# Designing a minibinder against CbpM

The binder covers a mostly helical surface of the chaperone modulatory protein CbpM from Maricaulis, where leucines, valines and methionines lie among charged and polar side chains. The 92-residue minibinder meets it mainly through helices 1 and 4.

Target sequence: MSENLTANEIIDAVAALTAERLTTYIEIGIIMPIQGEAGPLFAPVDCARLQLICELEQSHELADEALEMVMSLVDQLHSARADLQALGAAVDAQPVAVREQVLAAWRARRGG

Starting binder sequence: SRERRRYRRAFMAVLISALAVVAFNGMGPAERREAERIVREAYRAGKLTELNFRQAMRFVDVLEAIPSMSYVEALQELKRFLKQVEEENEAA

Backbone model:
Amino acid sequence: MSENLTANEIIDAVAALTAERLTTYIEIGIIMPIQGEAGPLFAPVDCARLQLICELEQSHELADEALEMVMSLVDQLHSARADLQALGAAVDAQPVAVREQVLAAWRARRGG
Amino acid sequence: SRERRRYRRAFMAVLISALAVVAFNGMGPAERREAERIVREAYRAGKLTELNFRQAMRFVDVLEAIPSMSYVEALQELKRFLKQVEEENEAA
Repeated sequence: MSENLTANEIIDAVAALTAERLTTYIEIGIIMPIQGEAGPLFAPVDCARLQLICELEQSHELADEALEMVMSLVDQLHSARADLQALGAAVDAQPVAVREQVLAAWRARRGG
Repeated sequence: SRERRRYRRAFMAVLISALAVVAFNGMGPAERREAERIVREAYRAGKLTELNFRQAMRFVDVLEAIPSMSYVEALQELKRFLKQVEEENEAA
């Protein structure tokens, strides 16, 4: 089974999502499908994004511009964390001597 | 009603403002204090019901937890919070 979903599959997976609303979310840029040979494809993470978007719009009456702003802010918050996690993984992949050197430098900057 | 809609709009504006503080600066003690200040100012100004004030203060707690979550977990936690607010508003 493919991890990616077709448009029909993601509309079926997300309650309250319609084809019209999905088209709008793509047009305003809060959902960015992968271009497949037979049409757009959606990653599993897009299911979680769409569930939040639909909750914001339909249950809390957020208009399209506010939806875009909120999702941009959520992505910005996550992007900073993803960078820190990637840096941490890169440090953890180093030999222990290098990792300890980094940690010692870090402690010196924070300890004073 | 128009009064209910006004409170709902103010509530969402407060949540978005608190989110913006954290999104631009990262979460830390100063950012938490600023988010709480935004909520308290809105309540003092009469823009929030008491229920909405308590919900907004809980949102600040949610924002503080987000940095320790994966992206998917964060999206799900935000959705869960918003659904809980809706349920509480309906019960009130």

All structures are computed, and every effect comes from a prediction model's interface score rather than a measurement. Each step makes substitutions in the current lead, the best binder so far, and is compared with it.

## Step 1: M69W and K79G

Q: What do M69W in a loop and K79G in helix 4 do?

A: Predicted binding is far weaker, and the starting design stays. Met69 had a backbone hydrogen bond to target Arg81, while Lys79 lay against target Gln51, Leu52 and Glu55. The variant cannot be placed reliably. Glycine removes a side chain and may loosen the helix, but the bulky tryptophan could also be responsible.

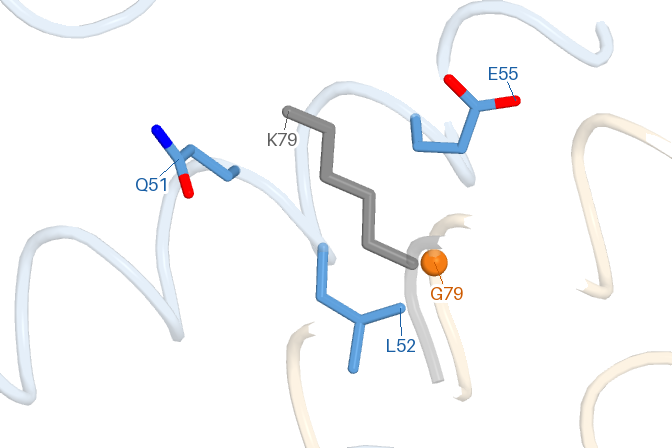
K79G, with the old side chain gray, the new residue orange, and target Gln51, Leu52 and Glu55 blue. Here and below, any dashes link polar atoms that lie close in one sampled model; some don't hold up in repeat predictions, and the text doesn't count them.

## Step 2: K83M and E86R

Q: How do K83M and E86R fare in helix 4?

A: The variant is superior by the score and becomes the current lead. Glu86 sat near the like charge of target Glu55, whereas Arg86 forms a salt bridge with it and keeps the hydrogen bond to target Ser59. Met83 touches that glutamate as lysine did. Relief of repulsion is a plausible cause, though the substitutions are not separated.

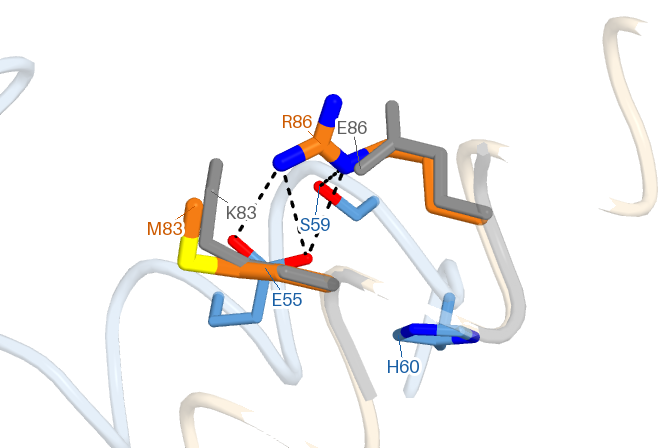
E86R and K83M beside target Glu55, Ser59 and His60.

## Step 3: L75I and L78H

Q: What follows from L75I and L78H in helix 4?

A: The pair greatly underperforms in silico and is dropped. Leu75 rested on target Ala48 and Arg49, and Leu78 on target Leu52 and Val74; now no dependable complex emerges. A polar histidine may suit that greasy patch poorly, although isoleucine also changes the packing shape.

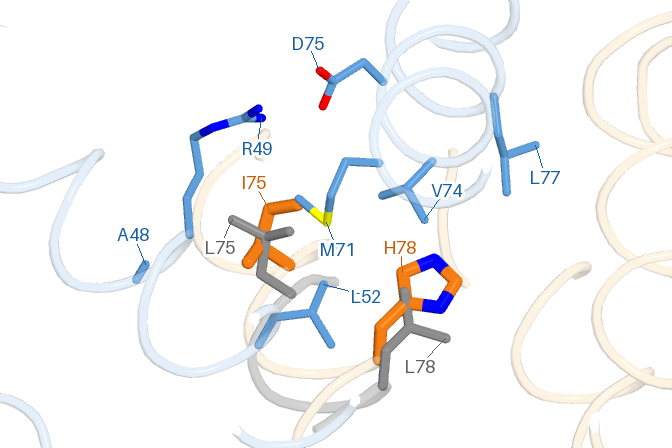
L75I and L78H with target Ala48, Arg49, Leu52 and Val74.

## Step 4: I66V and L82I

Q: What is the effect of I66V in helix 3 with L82I in helix 4?

A: Predicted binding is weaker, so neither is kept. Val66 still reaches target Leu77. Leu82 touched target Leu56 and His60, with a backbone hydrogen bond to the latter, while Ile82 meets target Glu55 and Leu56. Target His60 also loses binder Val85 and gains binder Phe11. This rearrangement around the histidine may account for the decline.

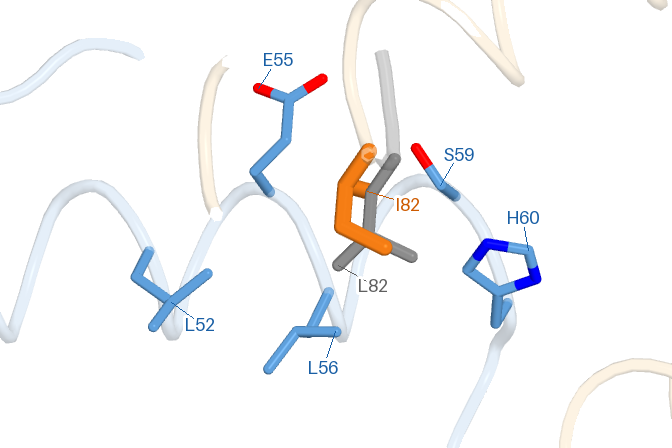
L82I near target Glu55, Leu56 and His60.

## Step 5: S70L

Q: What happens with S70L, in the loop before helix 4?

A: The design is far inferior by the score, and serine stays. Ser70 had no consistent target contact, yet the leucine variant has no reliable bound arrangement. Contacts do not explain this. Serine often caps the start of a helix, so it may support the binder's own shape.

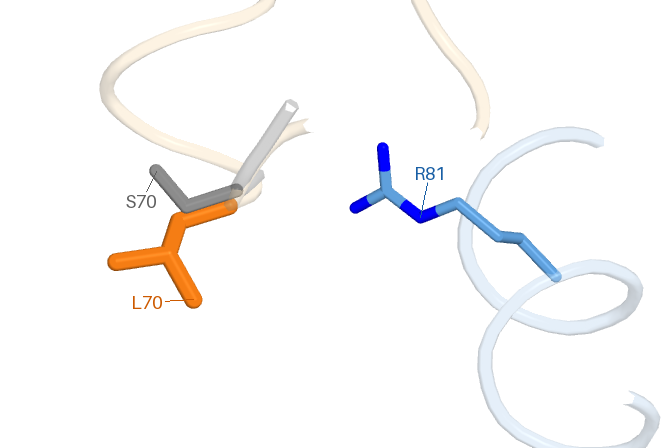
S70L laid onto the earlier design's pose, with target Arg81.

## Step 6: M12Y and Y71W

Q: How does the binder respond to M12Y in helix 1 and Y71W in helix 4?

A: Predicted binding is much weaker, and both are discarded. Met12 touched target His60 and Leu62; Tyr12 keeps only the histidine, adding a hydrogen bond. Trp71 retains target Val45 and His78 and lies against target Val74 and Asp75, but lacks tyrosine's hydrogen bonds to target Arg49 and Asp75. Added bulk at either position may disturb the fit.

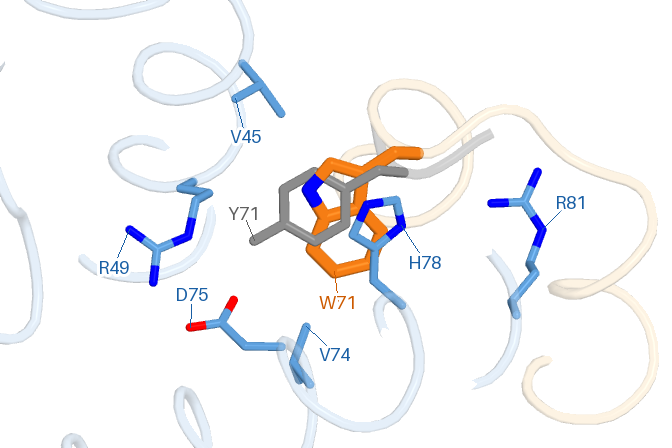
Y71W among target Val45, Arg49, Asp75 and His78.

## Step 7: A23L and S70T

Q: What comes of A23L in helix 1 with S70T in the loop?

A: The variant underperforms in silico by a wide margin and is set aside. Leu23 adds target Gln76 to alanine's partners, Leu73 and Leu77, but binder Ala20 and Phe24 lose their target contacts. Position 70 still has no regular partner. Leucine may wedge the helices apart, or threonine may upset the loop.

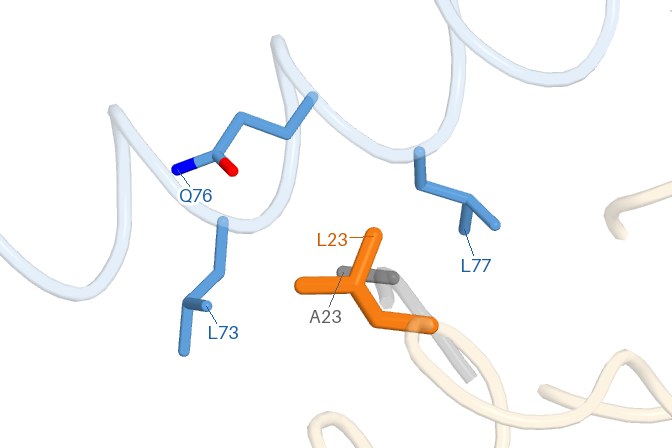
A23L facing target Leu73, Gln76 and Leu77.

## Step 8: I16F and V22M

Q: How do I16F and V22M perform in helix 1?

A: They are far inferior by the score, leaving the current lead in place. Phe16 keeps target Val70 but trades target Met69 for Leu62. Met22 only grazes target Leu77, which valine packed against. Binder Leu82 loses its hydrogen bond to target His60, and binder Val85 its contact there, suggesting that larger side chains shift the binder's seating.

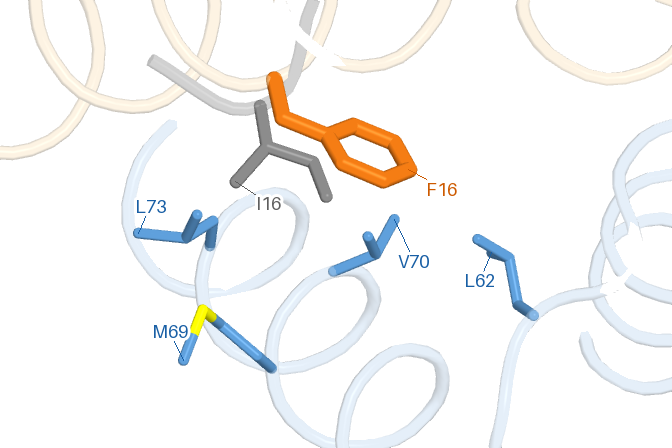
I16F with target Leu62, Met69 and Val70.

## Step 9: K79H

Q: What does K79H do in helix 4?

A: Predicted binding is stronger, and His79 joins the current lead. Lys79 was touching target Gln51 and Leu52; histidine keeps both and also reaches target Glu55. The gain belongs to this substitution, perhaps because a flat, polar group covers this partly polar patch better than lysine's slender chain.

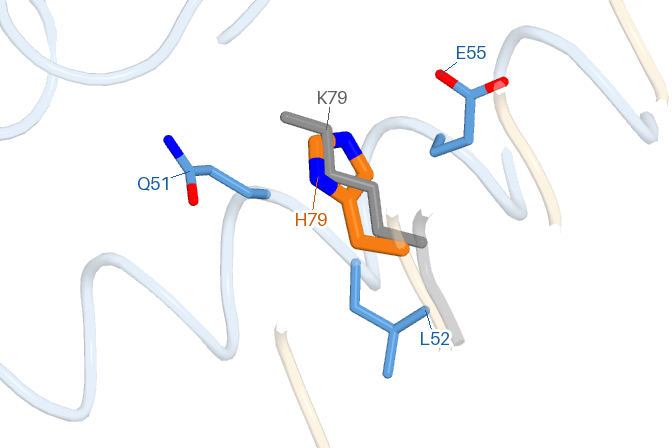
K79H against target Gln51, Leu52 and Glu55.

## Step 10: R8N and L63W

Q: What results from R8N in helix 1 and L63W in helix 3?

A: The pair heavily underperforms in silico and is not retained. Asn8 gives up the salt bridge to target Glu61, though binder Arg5 now touches that residue. Trp63 presses on target Leu77, which leucine only brushed, while binder Ala23 loses target Leu73 and Leu77, and binder Phe24 loses target Gln76. Crowding by tryptophan is plausible, but asparagine may contribute.

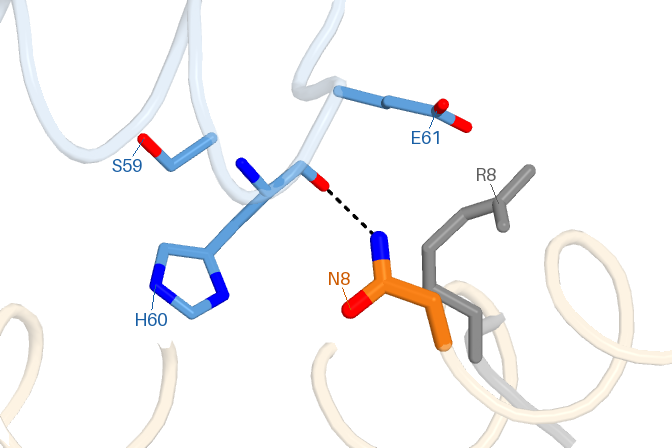
R8N near target Ser59, His60 and Glu61.

## Step 11: H79R

Q: How does H79R in helix 4 compare?

A: It is about level by the score, so histidine stays. Arg79 contacts target Gln51 and Leu52 but not Glu55. That extra contact is therefore unlikely to explain histidine's advantage over lysine. The flat, nitrogen-rich group common to histidine and arginine may matter more.

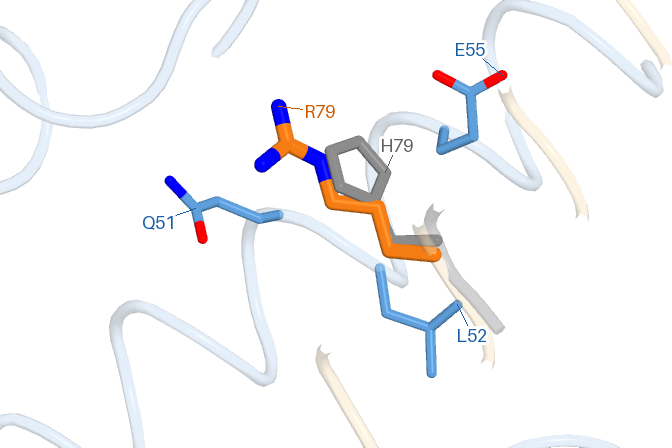
H79R beside target Gln51, Leu52 and Glu55.

## Step 12: R8H and R86N

Q: What happens when R8H in helix 1 accompanies R86N in helix 4?

A: Predicted binding is essentially unchanged, and both arginines remain. His8 exchanges the salt bridge to target Glu61 for packing and a hydrogen bond with target His60. Asn86 hydrogen bonds to target Glu55, Ser59 and His60, and binder Leu82 gains contact with that glutamate. Neutral polar contacts may compensate for the two lost salt bridges.

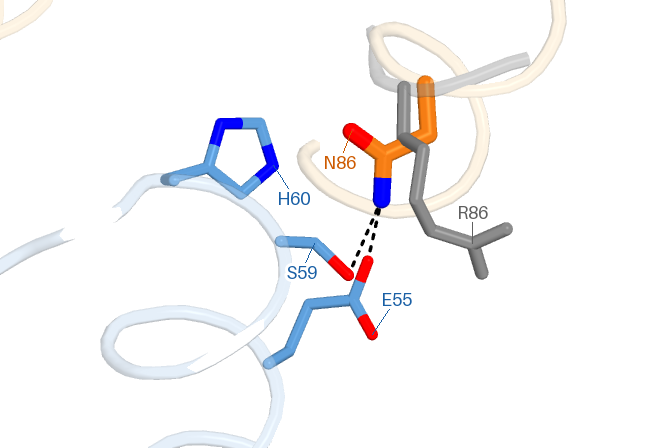
R86N with target Glu55, Ser59 and His60.

## Step 13: F24K and A74T

Q: How do F24K in helix 1 and A74T in helix 4 fare?

A: The variant outperforms the current lead in silico and replaces it. Phe24 lay on target Leu73 and Gln76, whereas Lys24 merely skims the glutamine. Position 74 has no lasting target contact before or after. Binder Leu19 gains target Leu77, so helix 1 may settle more favorably, but neither substitution can be credited alone.

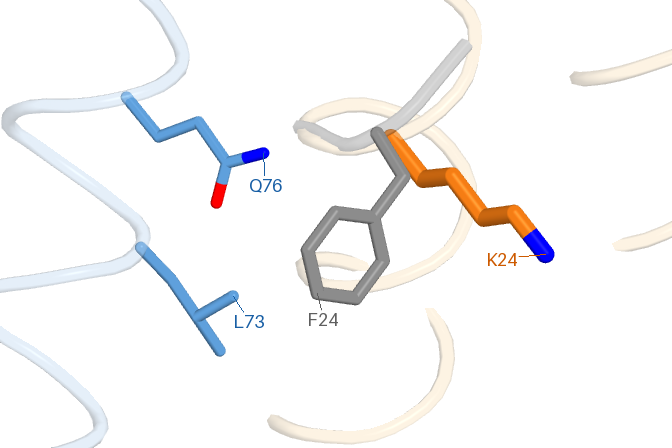
F24K next to target Leu73 and Gln76.

## Step 14: E3R and M83K

Q: What do E3R in helix 1 and M83K in helix 4 change?

A: The design is comparable by the score, and neither is adopted. Position 3 has no stable target partner in either form, and Lys83 touches target Glu55 more lightly than methionine did. Tolerance of the original lysine suggests that E86R mattered more in step 2.

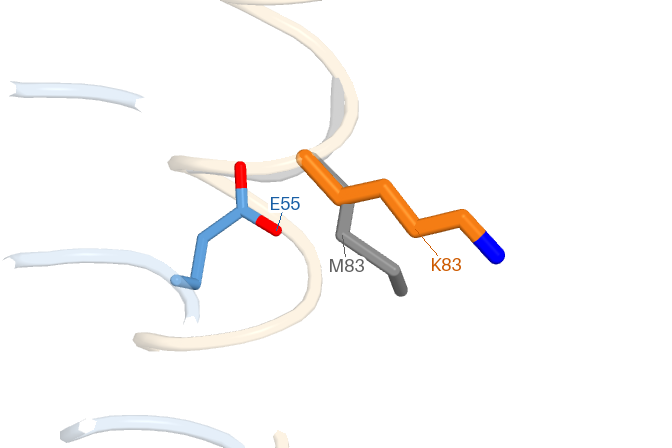
M83K beside target Glu55.

## Step 15: A23S and P67V

Q: What is the effect of A23S in helix 1 with P67V in helix 3?

A: Performance in silico is similar, and the current lead stands. Ser23 keeps target Leu73 and Leu77 and hydrogen bonds to the former's backbone. Binder Val67 and Ile66 gain backbone hydrogen bonds to target Arg81, while binder Leu19 and Val22 lose target Leu77. Polar gains may offset lost packing.

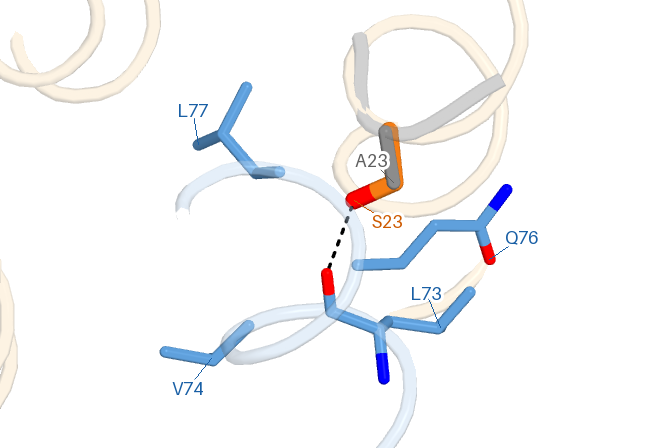
A23S with target Leu73, Gln76 and Leu77.

## Step 16: M83N and R86S

Q: What follows from M83N and R86S in helix 4?

A: Predicted binding holds about steady, and neither is carried forward. Asn83 replaces packing against target Glu55 with a backbone hydrogen bond. Ser86 hydrogen bonds to target Glu55 and His60, in place of arginine's salt bridge and its bond to target Ser59. Again, positive charge appears optional here.

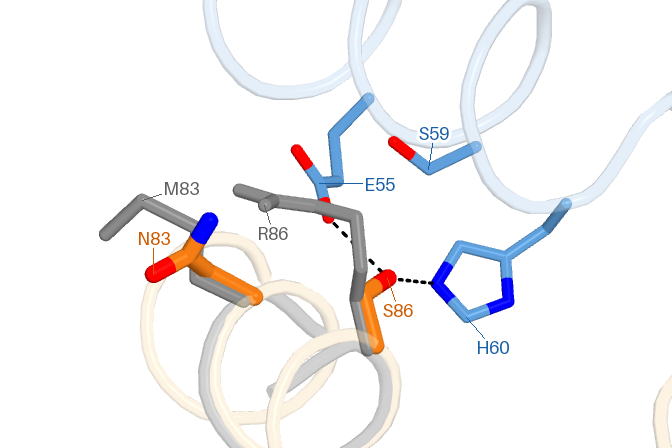
R86S and M83N near target Glu55, Ser59 and His60.

## Step 17: L75K and L78M

Q: How do L75K and L78M perform in helix 4?

A: Predicted binding is far weaker, so both leucines stay. They covered target Ala48, Arg49, Leu52 and Val74, whereas the variant finds no trustworthy placement. Lysine would bring positive charge into a packed site beside the target's arginine, and flexible methionine may fit less snugly. Either could be costly.

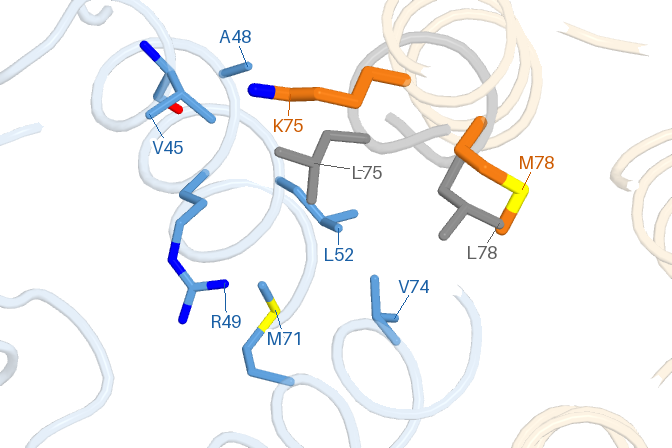
L75K and L78M laid onto the earlier design's pose, with target Ala48, Arg49, Leu52 and Val74.

## Step 18: Y71P and L75I

Q: What comes of Y71P and L75I, early in helix 4?

A: The variant roughly ties by the score and is not adopted. Pro71 keeps only target His78, losing tyrosine's other packing and its hydrogen bonds. Ile75 retains target Ala48 and Arg49 and adds Leu52, possibly compensating. Its tolerance here points toward L78H as the likelier problem in step 3.

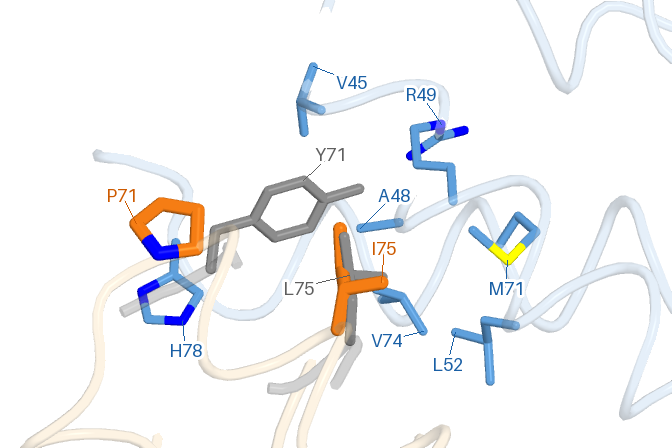
L75I and Y71P with target Ala48, Arg49, Leu52 and His78.

## Step 19: V72E

Q: What does V72E do in helix 4?

A: Predicted binding is much the same, and valine stays. Glu72 touches target Val45 just as valine did. The site may be exposed enough for the charged tip to remain in water.

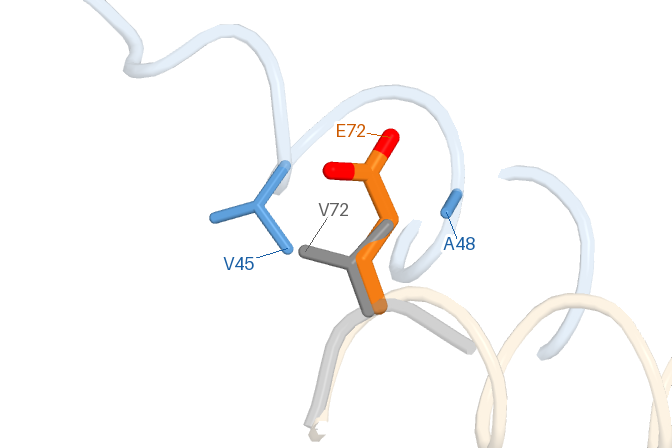
V72E near target Val45 and Ala48.

## The overall best design

The design from step 13 is the best, carrying F24K, A74T, K79H, K83M and E86R. It is far superior to the start by the score, and its interface is predicted with confidence.

Final binder sequence: SRERRRYRRAFMAVLISALAVVAKNGMGPAERREAERIVREAYRAGKLTELNFRQAMRFVDVLEAIPSMSYVETLQELHRFLMQVREENEAA

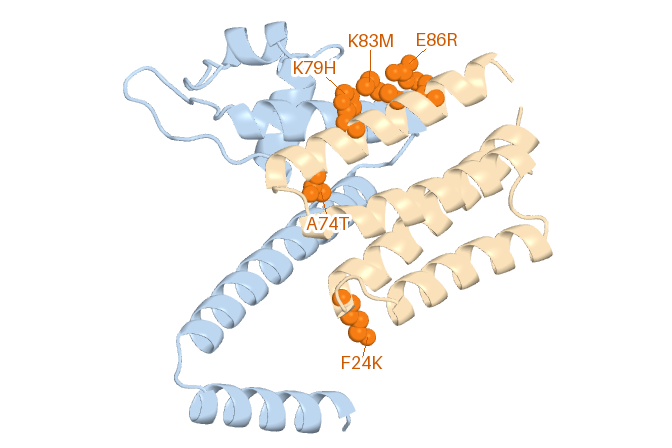
The whole final complex, with the target pale blue, the binder pale orange, and side chains that differ from the start as orange spheres.

## What CbpM wants from a binder

The predictions favor a hydrophobic core of modestly sized side chains. Binder Ile16, Leu19, Ala20, Val22, Ala23 and Ile66 cover target Met69, Val70, Leu73 and Leu77. In helix 4, binder leucines 75, 78 and 82 run across target Ala48, Leu52, Val74, Leu56 and His60. Within paired substitutions, serine is tolerated at position 23 and isoleucine at 75.

At the polar edge, the predictions favor histidine or arginine over lysine at binder position 79. Position 86, facing target Glu55, appears to suit a hydrogen bond donor such as arginine, asparagine or serine rather than an acid. Lys24 with Thr74 is favored as a pair. Binder positions 72 and 83 are more permissive, and the polar contacts of binder Arg8 and Tyr71 appear replaceable in some combinations.

The predictions argue for keeping serine at binder position 70, and against burying charged or strongly polar groups at 75 and 78. They also discourage extra bulk along helix 1 and at positions 63, 69 and 71, although the warnings about polarity and bulk rest on paired substitutions.